Researcher: The target is muconolactone delta-isomerase from Actinomycetota. Its site is mostly helical, with adjoining strands and loops, and mixes charged and nonpolar side chains.

The target sequence is: MDFLVEFAVTLPPGMRLPERRALLARERTRGLELREAGILDRIWRLPGRNANVGVWTVPDTEALHEAVTSLPLWPYAEVSVTALAPHPLERDPAVE

The starting antibody Fv is: VH: QVQLVQSGAEVKKPGASVKVSCKASGYLDTLLAIHWVRQAPGQGLEWMGRIVPRFDVKKYAPRLQDRVTMTRDTSTSTVYMELSSLRSEDTAVYYCARFSYGNHEYWGQGTTVTVSS VL: DVVMTQSPLSLPVTLGQPASISCKSSQSLLDELDNTYLNWFQQRPGQSPRRLIYWLSTRDSGVPDRFSGSGSGTDFTLKISRVEAEDVGVYYCMQNLQTPYTFGQGTRLEIK

The predicted pose of the binder on its target:
Amino acid sequence: MDFLVEFAVTLPPGMRLPERRALLARERTRGLELREAGILDRIWRLPGRNANVGVWTVPDTEALHEAVTSLPLWPYAEVSVTALAPHPLERDPAVE
Amino acid sequence: QVQLVQSGAEVKKPGASVKVSCKASGYLDTLLAIHWVRQAPGQGLEWMGRIVPRFDVKKYAPRLQDRVTMTRDTSTSTVYMELSSLRSEDTAVYYCARFSYGNHEYWGQGTTVTVSS
Amino acid sequence: DVVMTQSPLSLPVTLGQPASISCKSSQSLLDELDNTYLNWFQQRPGQSPRRLIYWLSTRDSGVPDRFSGSGSGTDFTLKISRVEAEDVGVYYCMQNLQTPYTFGQGTRLEIK
């Protein structure tokens, strides 16, 4: 199943720069691991916000929750999820 | 500390199948993919596919997808790669690997599969 | 499929001298977030491959700082600042931007 996931982050205002840098490095590492696993397909920055939107591919909603909450930034995030269905323009016409 | 331990060498005839195991000894993040890579004698590396053990989600290289099957057994922390309809050009060393970014990368020791008539 | 082309395929080097290996991809390895999905692997004789570099220029854990990766879009370079005897082996570039992941042909580094 495919999901459109918006991930909006608010970090604590008192977080020191080395701690923030280490946290963001861990976040980037986990994001790329999820992409290599085929769980996180595409991701975009949302201009003007500390937020991204991505297409996540997992078997079900429990799997989505497990994958999203594995992100180091999850405790600081507001997450919104929109389930996606296949669109006829993306399907092989010979199969329809 | 994780080690990936593969099953032993195999000799097969053309048309047979082979199933290679890769067992994690220690903690393994099952959201990470286990990759299979092979190397024919004197040749380079070829990516065969990956499996995500937690979700049993797989991606195969297109030129092998009709012959390769990857499975897992979560109770034994083991993944499997099965290659069917073997040909002489499938003679290779088969590796499993867990790639991790910022953490240690792990490779199995390799499994030699020889296909001969 | 993304084709990865290495040069040279054979690289004899004198101990203590620098070495440079080129890799070219048939398409850009840059994603929408400016990550470059180029990796370098080393395979010593009789051993499993070992990753040296990922994300173009990030050294993997335990990789000596004499190894460095650089490049742009489609042209990439692995440099060894001072070759040591233990560096003998075959070096592969690999892209993991899109499946199937693909390797270069390999560059065999040997001591003169």

Modeller: The structures and binding effects here may be plausible, but they are computed, not measured. Numbering runs sequentially along each chain. Antibody residues are marked heavy or light; all others are the target's.

Researcher: What happens with light Asp31 to Tyr and light Glu32 to Gln, in CDR-L1?

Modeller: Predicted binding is improved, and this mutant becomes the reference, the design that further changes build on. Salt bridges to Arg35 and Arg42 give way to tyrosine packing against Arg35 and hydrogen bonds from both new residues to the Ile43 backbone.

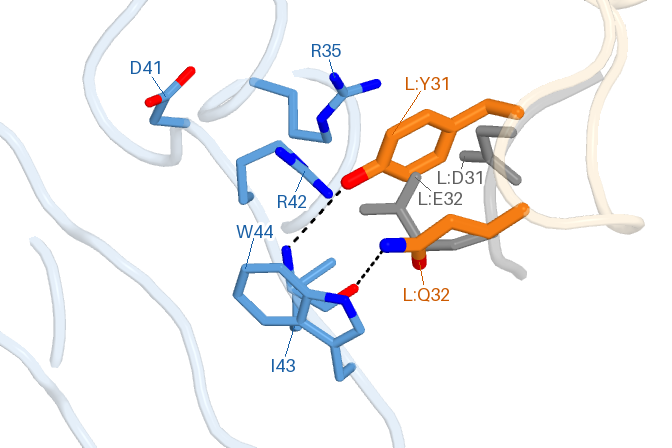
Light Asp31 to Tyr and light Glu32 to Gln near Arg35, Arg42 and Ile43, with old side chains gray, new ones orange and target residues blue. In every panel, a dashed line is a polar contact in that particular model; a bond that most other predictions lack is treated as absent in the text.

Researcher: And heavy Val57 to Met, in CDR-H2?

Modeller: The modelled interface improves, so methionine stays. Valine touches Pro59, while the longer methionine also reaches Ile39, probably covering this nonpolar patch better.

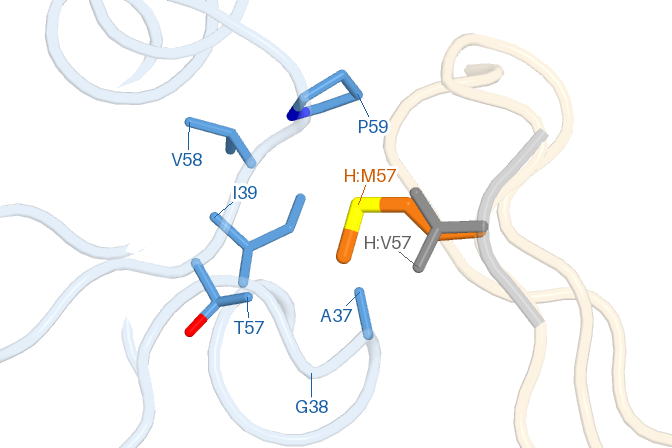
Heavy Val57 to Met beside Ile39 and Pro59.

Researcher: What about light Tyr37 to Leu in CDR-L1, with light Asn96 to Thr in CDR-L3?

Modeller: Predicted affinity is higher, and both are kept. Leucine largely gives up the tyrosine's contacts with Leu32 and Arg35, while light position 96 only grazes the target either way. Light Tyr31 and light Asn35 now meet Leu32, and light Trp55 meets Thr29, so the gain may be indirect.

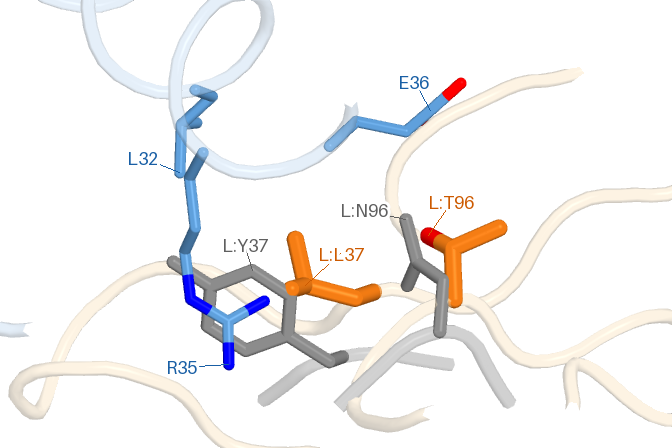
Light Tyr37 to Leu and light Asn96 to Thr near Leu32, Arg35 and Glu36.

Researcher: Heavy Gly102 to Ser in CDR-H3, with light Asp34 to Glu in CDR-L1?

Modeller: Predicted binding is essentially unchanged, so the reference stands. Both positions had little contact; now serine hydrogen-bonds to Glu33 and glutamate pairs with Arg28. Heavy His35 loses its hold on Glu36, possibly offsetting this.

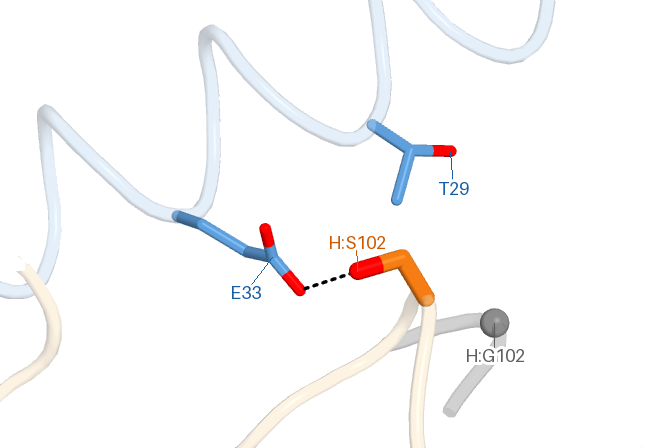
Heavy Gly102 to Ser near Thr29 and Glu33.

Researcher: How about heavy Arg54 to Lys in CDR-H2, with heavy Tyr101 to Asn in CDR-H3?

Modeller: The modelled interaction gets much weaker. Lysine keeps the salt bridge to Glu66 but loses the packing. Asparagine loses the tyrosine's packing and hydrogen bonds with Glu33 and Glu36, plausibly the greater cost.

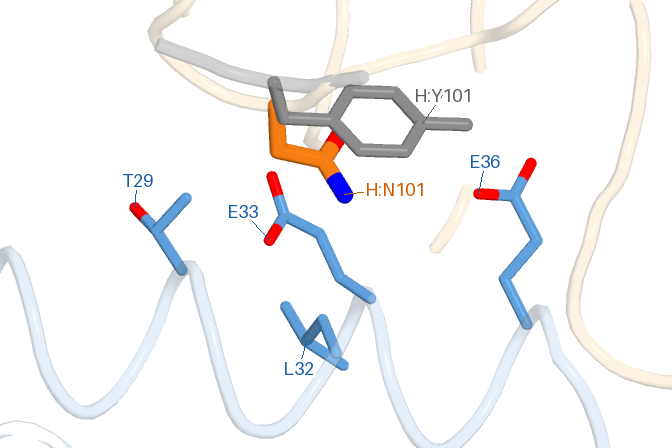
Heavy Tyr101 to Asn facing Glu33 and Glu36.

Researcher: And heavy Gly102 to Ser alone?

Modeller: Predicted affinity is about the same, and glycine stays. Serine again bonds to Glu33 while heavy His35 loses packing against Glu36. Extra hydrogen bonds need not bring a net gain.

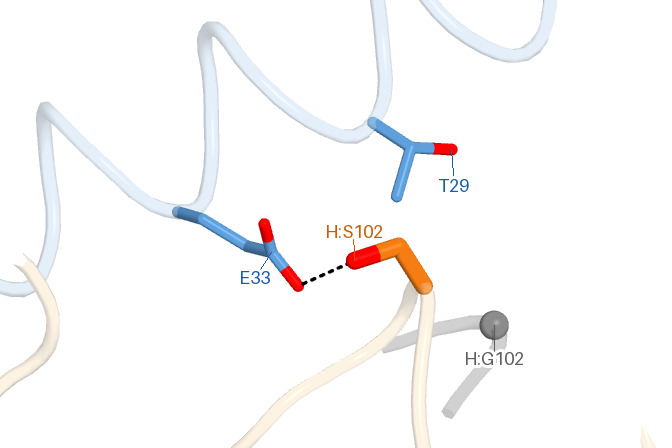
Heavy Gly102 to Ser beside Thr29 and Glu33.

Researcher: What of heavy Met57 to Leu with heavy Tyr101 to Glu?

Modeller: The modelled interface deteriorates sharply. Leucine still touches Ile39 and trades Thr57 for Pro59. Glutamate forfeits the tyrosine's contacts and puts negative charge near Glu36, which seems the likelier cause.

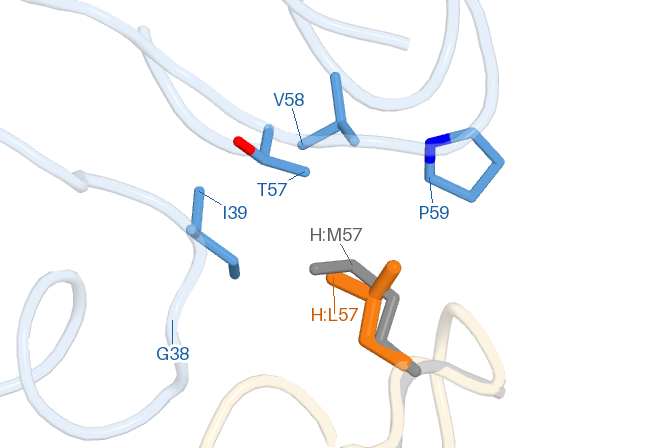
Heavy Met57 to Leu near Ile39, Thr57 and Pro59.

Researcher: Now heavy Ile34 to Met in CDR-H1, light Leu30 to Val in CDR-L1, and light Tyr101 to Phe in CDR-L3?

Modeller: This mutant is expected to be a stronger binder and becomes the reference. The first two positions make no lasting target contact before or after. Phenylalanine still lies against Glu36 but lacks the hydroxyl that bonded to its backbone. The contacts do not explain the gain.

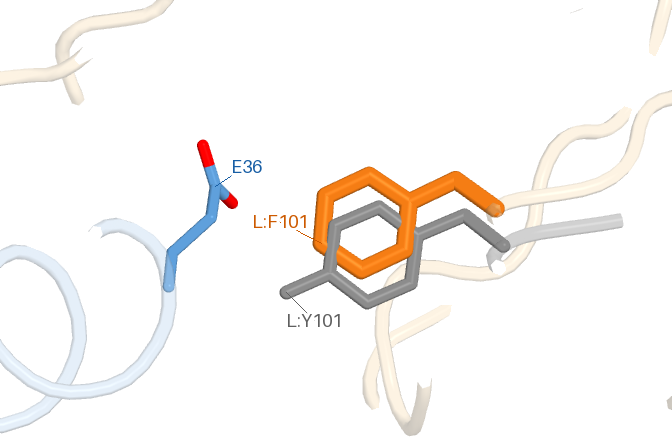
Light Tyr101 to Phe beside Glu36.

Researcher: What does light Tyr31 to Arg do?

Modeller: Predicted binding is greatly reduced. A ring resting on Leu32 and Arg35 becomes a positive charge near Arg35 and Arg42, which probably repel it. Light Gln32 also loses its bond to Ile43.

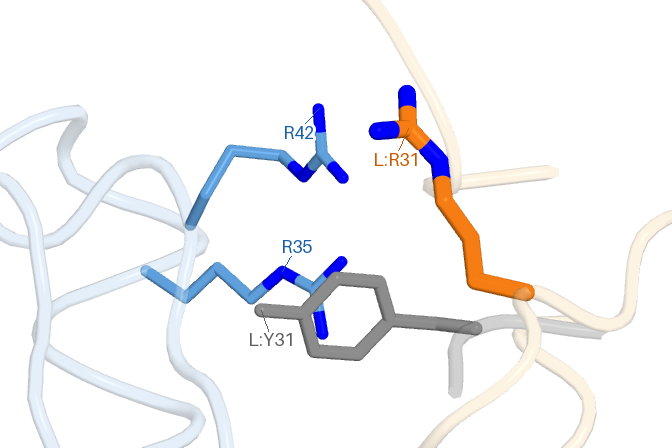
Light Tyr31 to Arg near Arg35 and Arg42, with the old binder overlaid on the new pose.

Researcher: Light Trp55 to His in CDR-L2, with light Leu97 to Glu in CDR-L3?

Modeller: Predicted affinity is lower. The smaller histidine retains Leu32 but loses Thr29. Glutamate keeps the backbone hydrogen bond to Arg35 and adds a salt bridge. Lost ring surface or the cost of burying charge could be responsible.

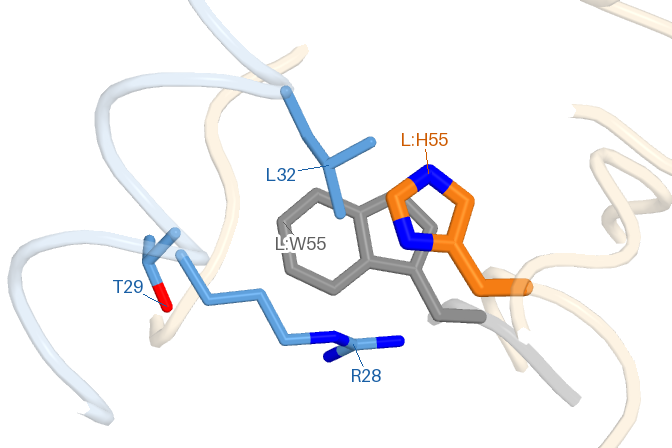
Light Trp55 to His near Arg28, Thr29 and Leu32.

Researcher: And light Phe101 to Lys?

Modeller: The modelled interaction gets weaker. Despite its opposite charge, lysine hardly reaches Glu36, where the ring had packed, and heavy Arg50 loses its bond to that residue's backbone. Shape seems to matter more than charge here.

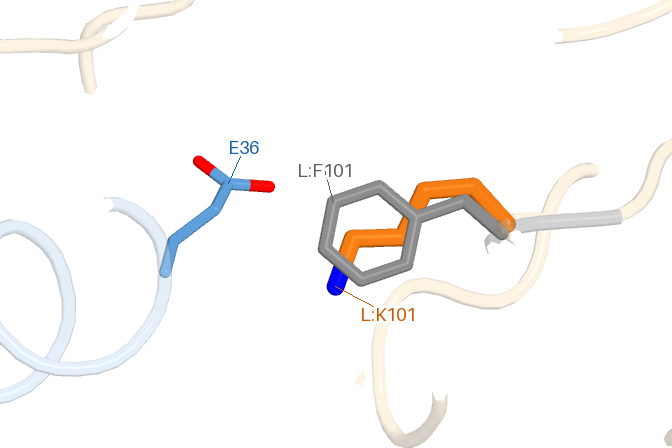
Light Phe101 to Lys beside Glu36.

Researcher: What about reverting light Tyr31 to Asp and light Phe101 to Tyr?

Modeller: That is expected to be a much weaker binder. Aspartate forms a salt bridge with Arg35 but gives up packing on it and Leu32. The restored tyrosine only brushes Glu36, and light Leu97 loses its backbone bond to Arg35.

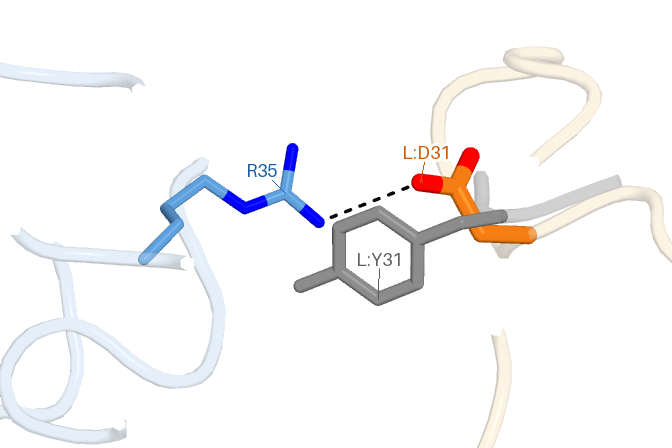
Light Tyr31 to Asp near Arg35, with the old binder overlaid on the new pose.

Researcher: And light Tyr31 to Asp with light Thr96 to Asn?

Modeller: Predicted binding is reduced. Aspartate pairs with and lies against Arg35, and asparagine gains a hydrogen bond to Glu36. However, light positions 31 and 35 both lose Leu32, and light Gln32 releases Ile43, which may outweigh those gains.

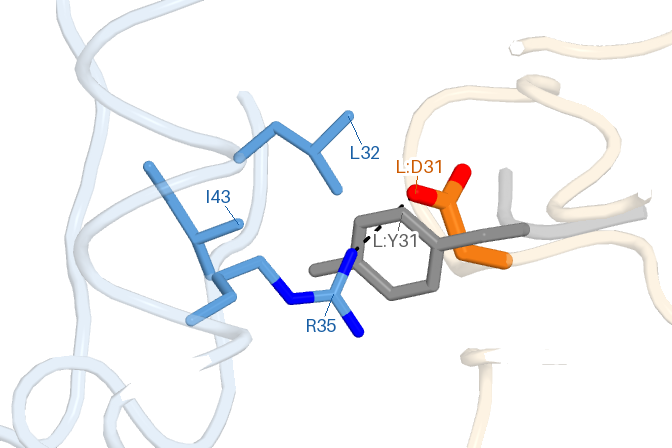
Light Tyr31 to Asp near Leu32, Arg35 and Ile43.

Researcher: Heavy Arg50 to Trp in CDR-H2, with light Asn35 to Gly in CDR-L1?

Modeller: The modelled interface deteriorates. Tryptophan keeps the bond to the Glu36 backbone and adds contact with Gly38, but loses the bond to Ala37. Glycine removes the asparagine's hydrogen bond to Arg28 and its contact with Leu32. Either change could contribute.

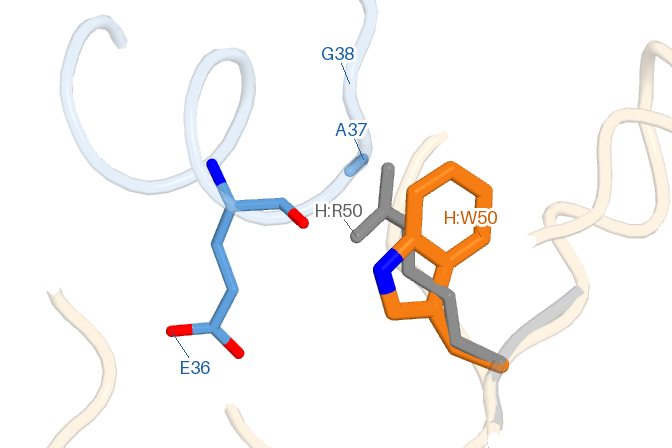
Heavy Arg50 to Trp near Glu36, Ala37 and Gly38.

Researcher: What about heavy Leu31 to His in CDR-H1, light Asp34 to Thr and light Asn35 to Met?

Modeller: Predicted affinity is lower. Histidine exchanges packing on Glu66 for a hydrogen bond, and threonine loses a marginal contact with Arg28. Methionine touches Arg28 and Leu32 without the asparagine's hydrogen bond. Both replacements of light Asn35 lose that bond, hinting that it matters.

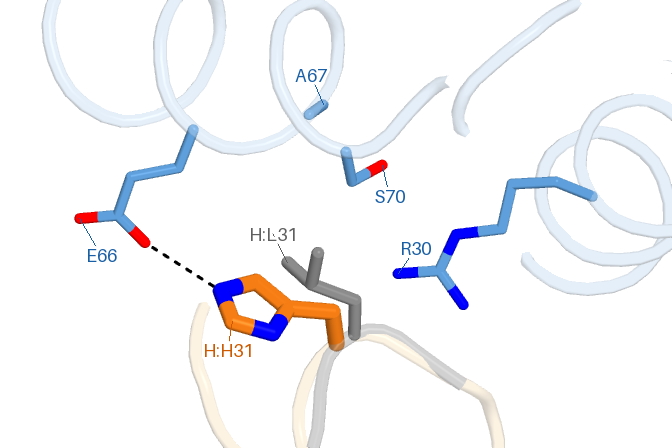
Heavy Leu31 to His near Arg30, Glu66 and Ser70.

Researcher: And light Tyr31 to Asp by itself?

Modeller: The modelled interaction gets far weaker. The Arg35 salt bridge replaces packing on Leu32 and Arg35, and heavy Tyr101 loses its hydrogen bonds. Since arginine also fares poorly here, the ring's broad surface probably serves better than either charge.

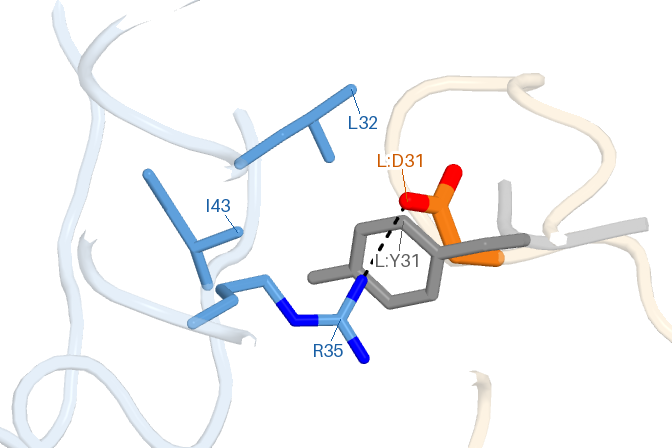
Light Tyr31 to Asp beside Leu32, Arg35 and Ile43.

Researcher: Which design comes out best overall?

Modeller: The reference carrying heavy Met34 and Met57, with light Val30, Tyr31, Gln32, Leu37, Thr96 and Phe101. Its predicted binding is far better than at the start, and its interface is modelled with confidence.

Its sequence is: VH: QVQLVQSGAEVKKPGASVKVSCKASGYLDTLLAMHWVRQAPGQGLEWMGRIVPRFDMKKYAPRLQDRVTMTRDTSTSTVYMELSSLRSEDTAVYYCARFSYGNHEYWGQGTTVTVSS VL: DVVMTQSPLSLPVTLGQPASISCKSSQSLVYQLDNTLLNWFQQRPGQSPRRLIYWLSTRDSGVPDRFSGSGSGTDFTLKISRVEAEDVGVYYCMQTLQTPFTFGQGTRLEIK

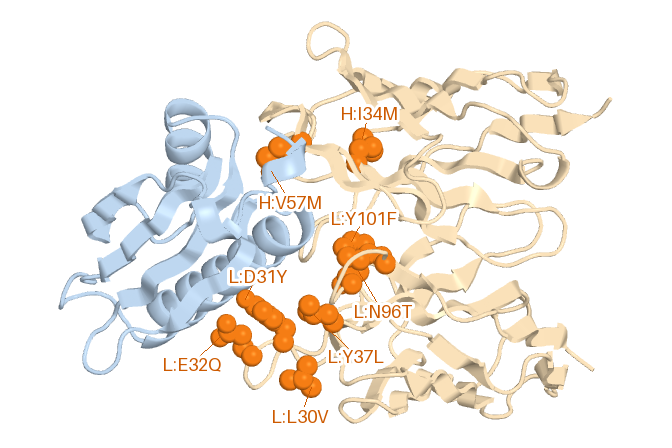
The whole final complex, with the target pale blue, the binder pale orange and side chains differing from the start as orange spheres.

Researcher: So what does this target want from a binder?

Modeller: The predictions favor aromatic side chains along the helix from Thr29 to Glu36. Single changes support light Tyr31 against Leu32 and Arg35, and light Phe101 against Glu36. Combined changes suggest keeping heavy Tyr101 at Glu33 and Glu36, and light Trp55 at Thr29 and Leu32. The Ile39 and Pro59 patch favors a long nonpolar residue, heavy Met57, beside heavy Phe55. Hydrogen-bonding side chains appear useful at light Gln32, light Asn35 and heavy Arg50, though none is tested alone.

The predictions argue against replacing those rings with charged or smaller polar residues, especially near a like charge. In these mutants, a new salt bridge does not make up for lost aromatic packing.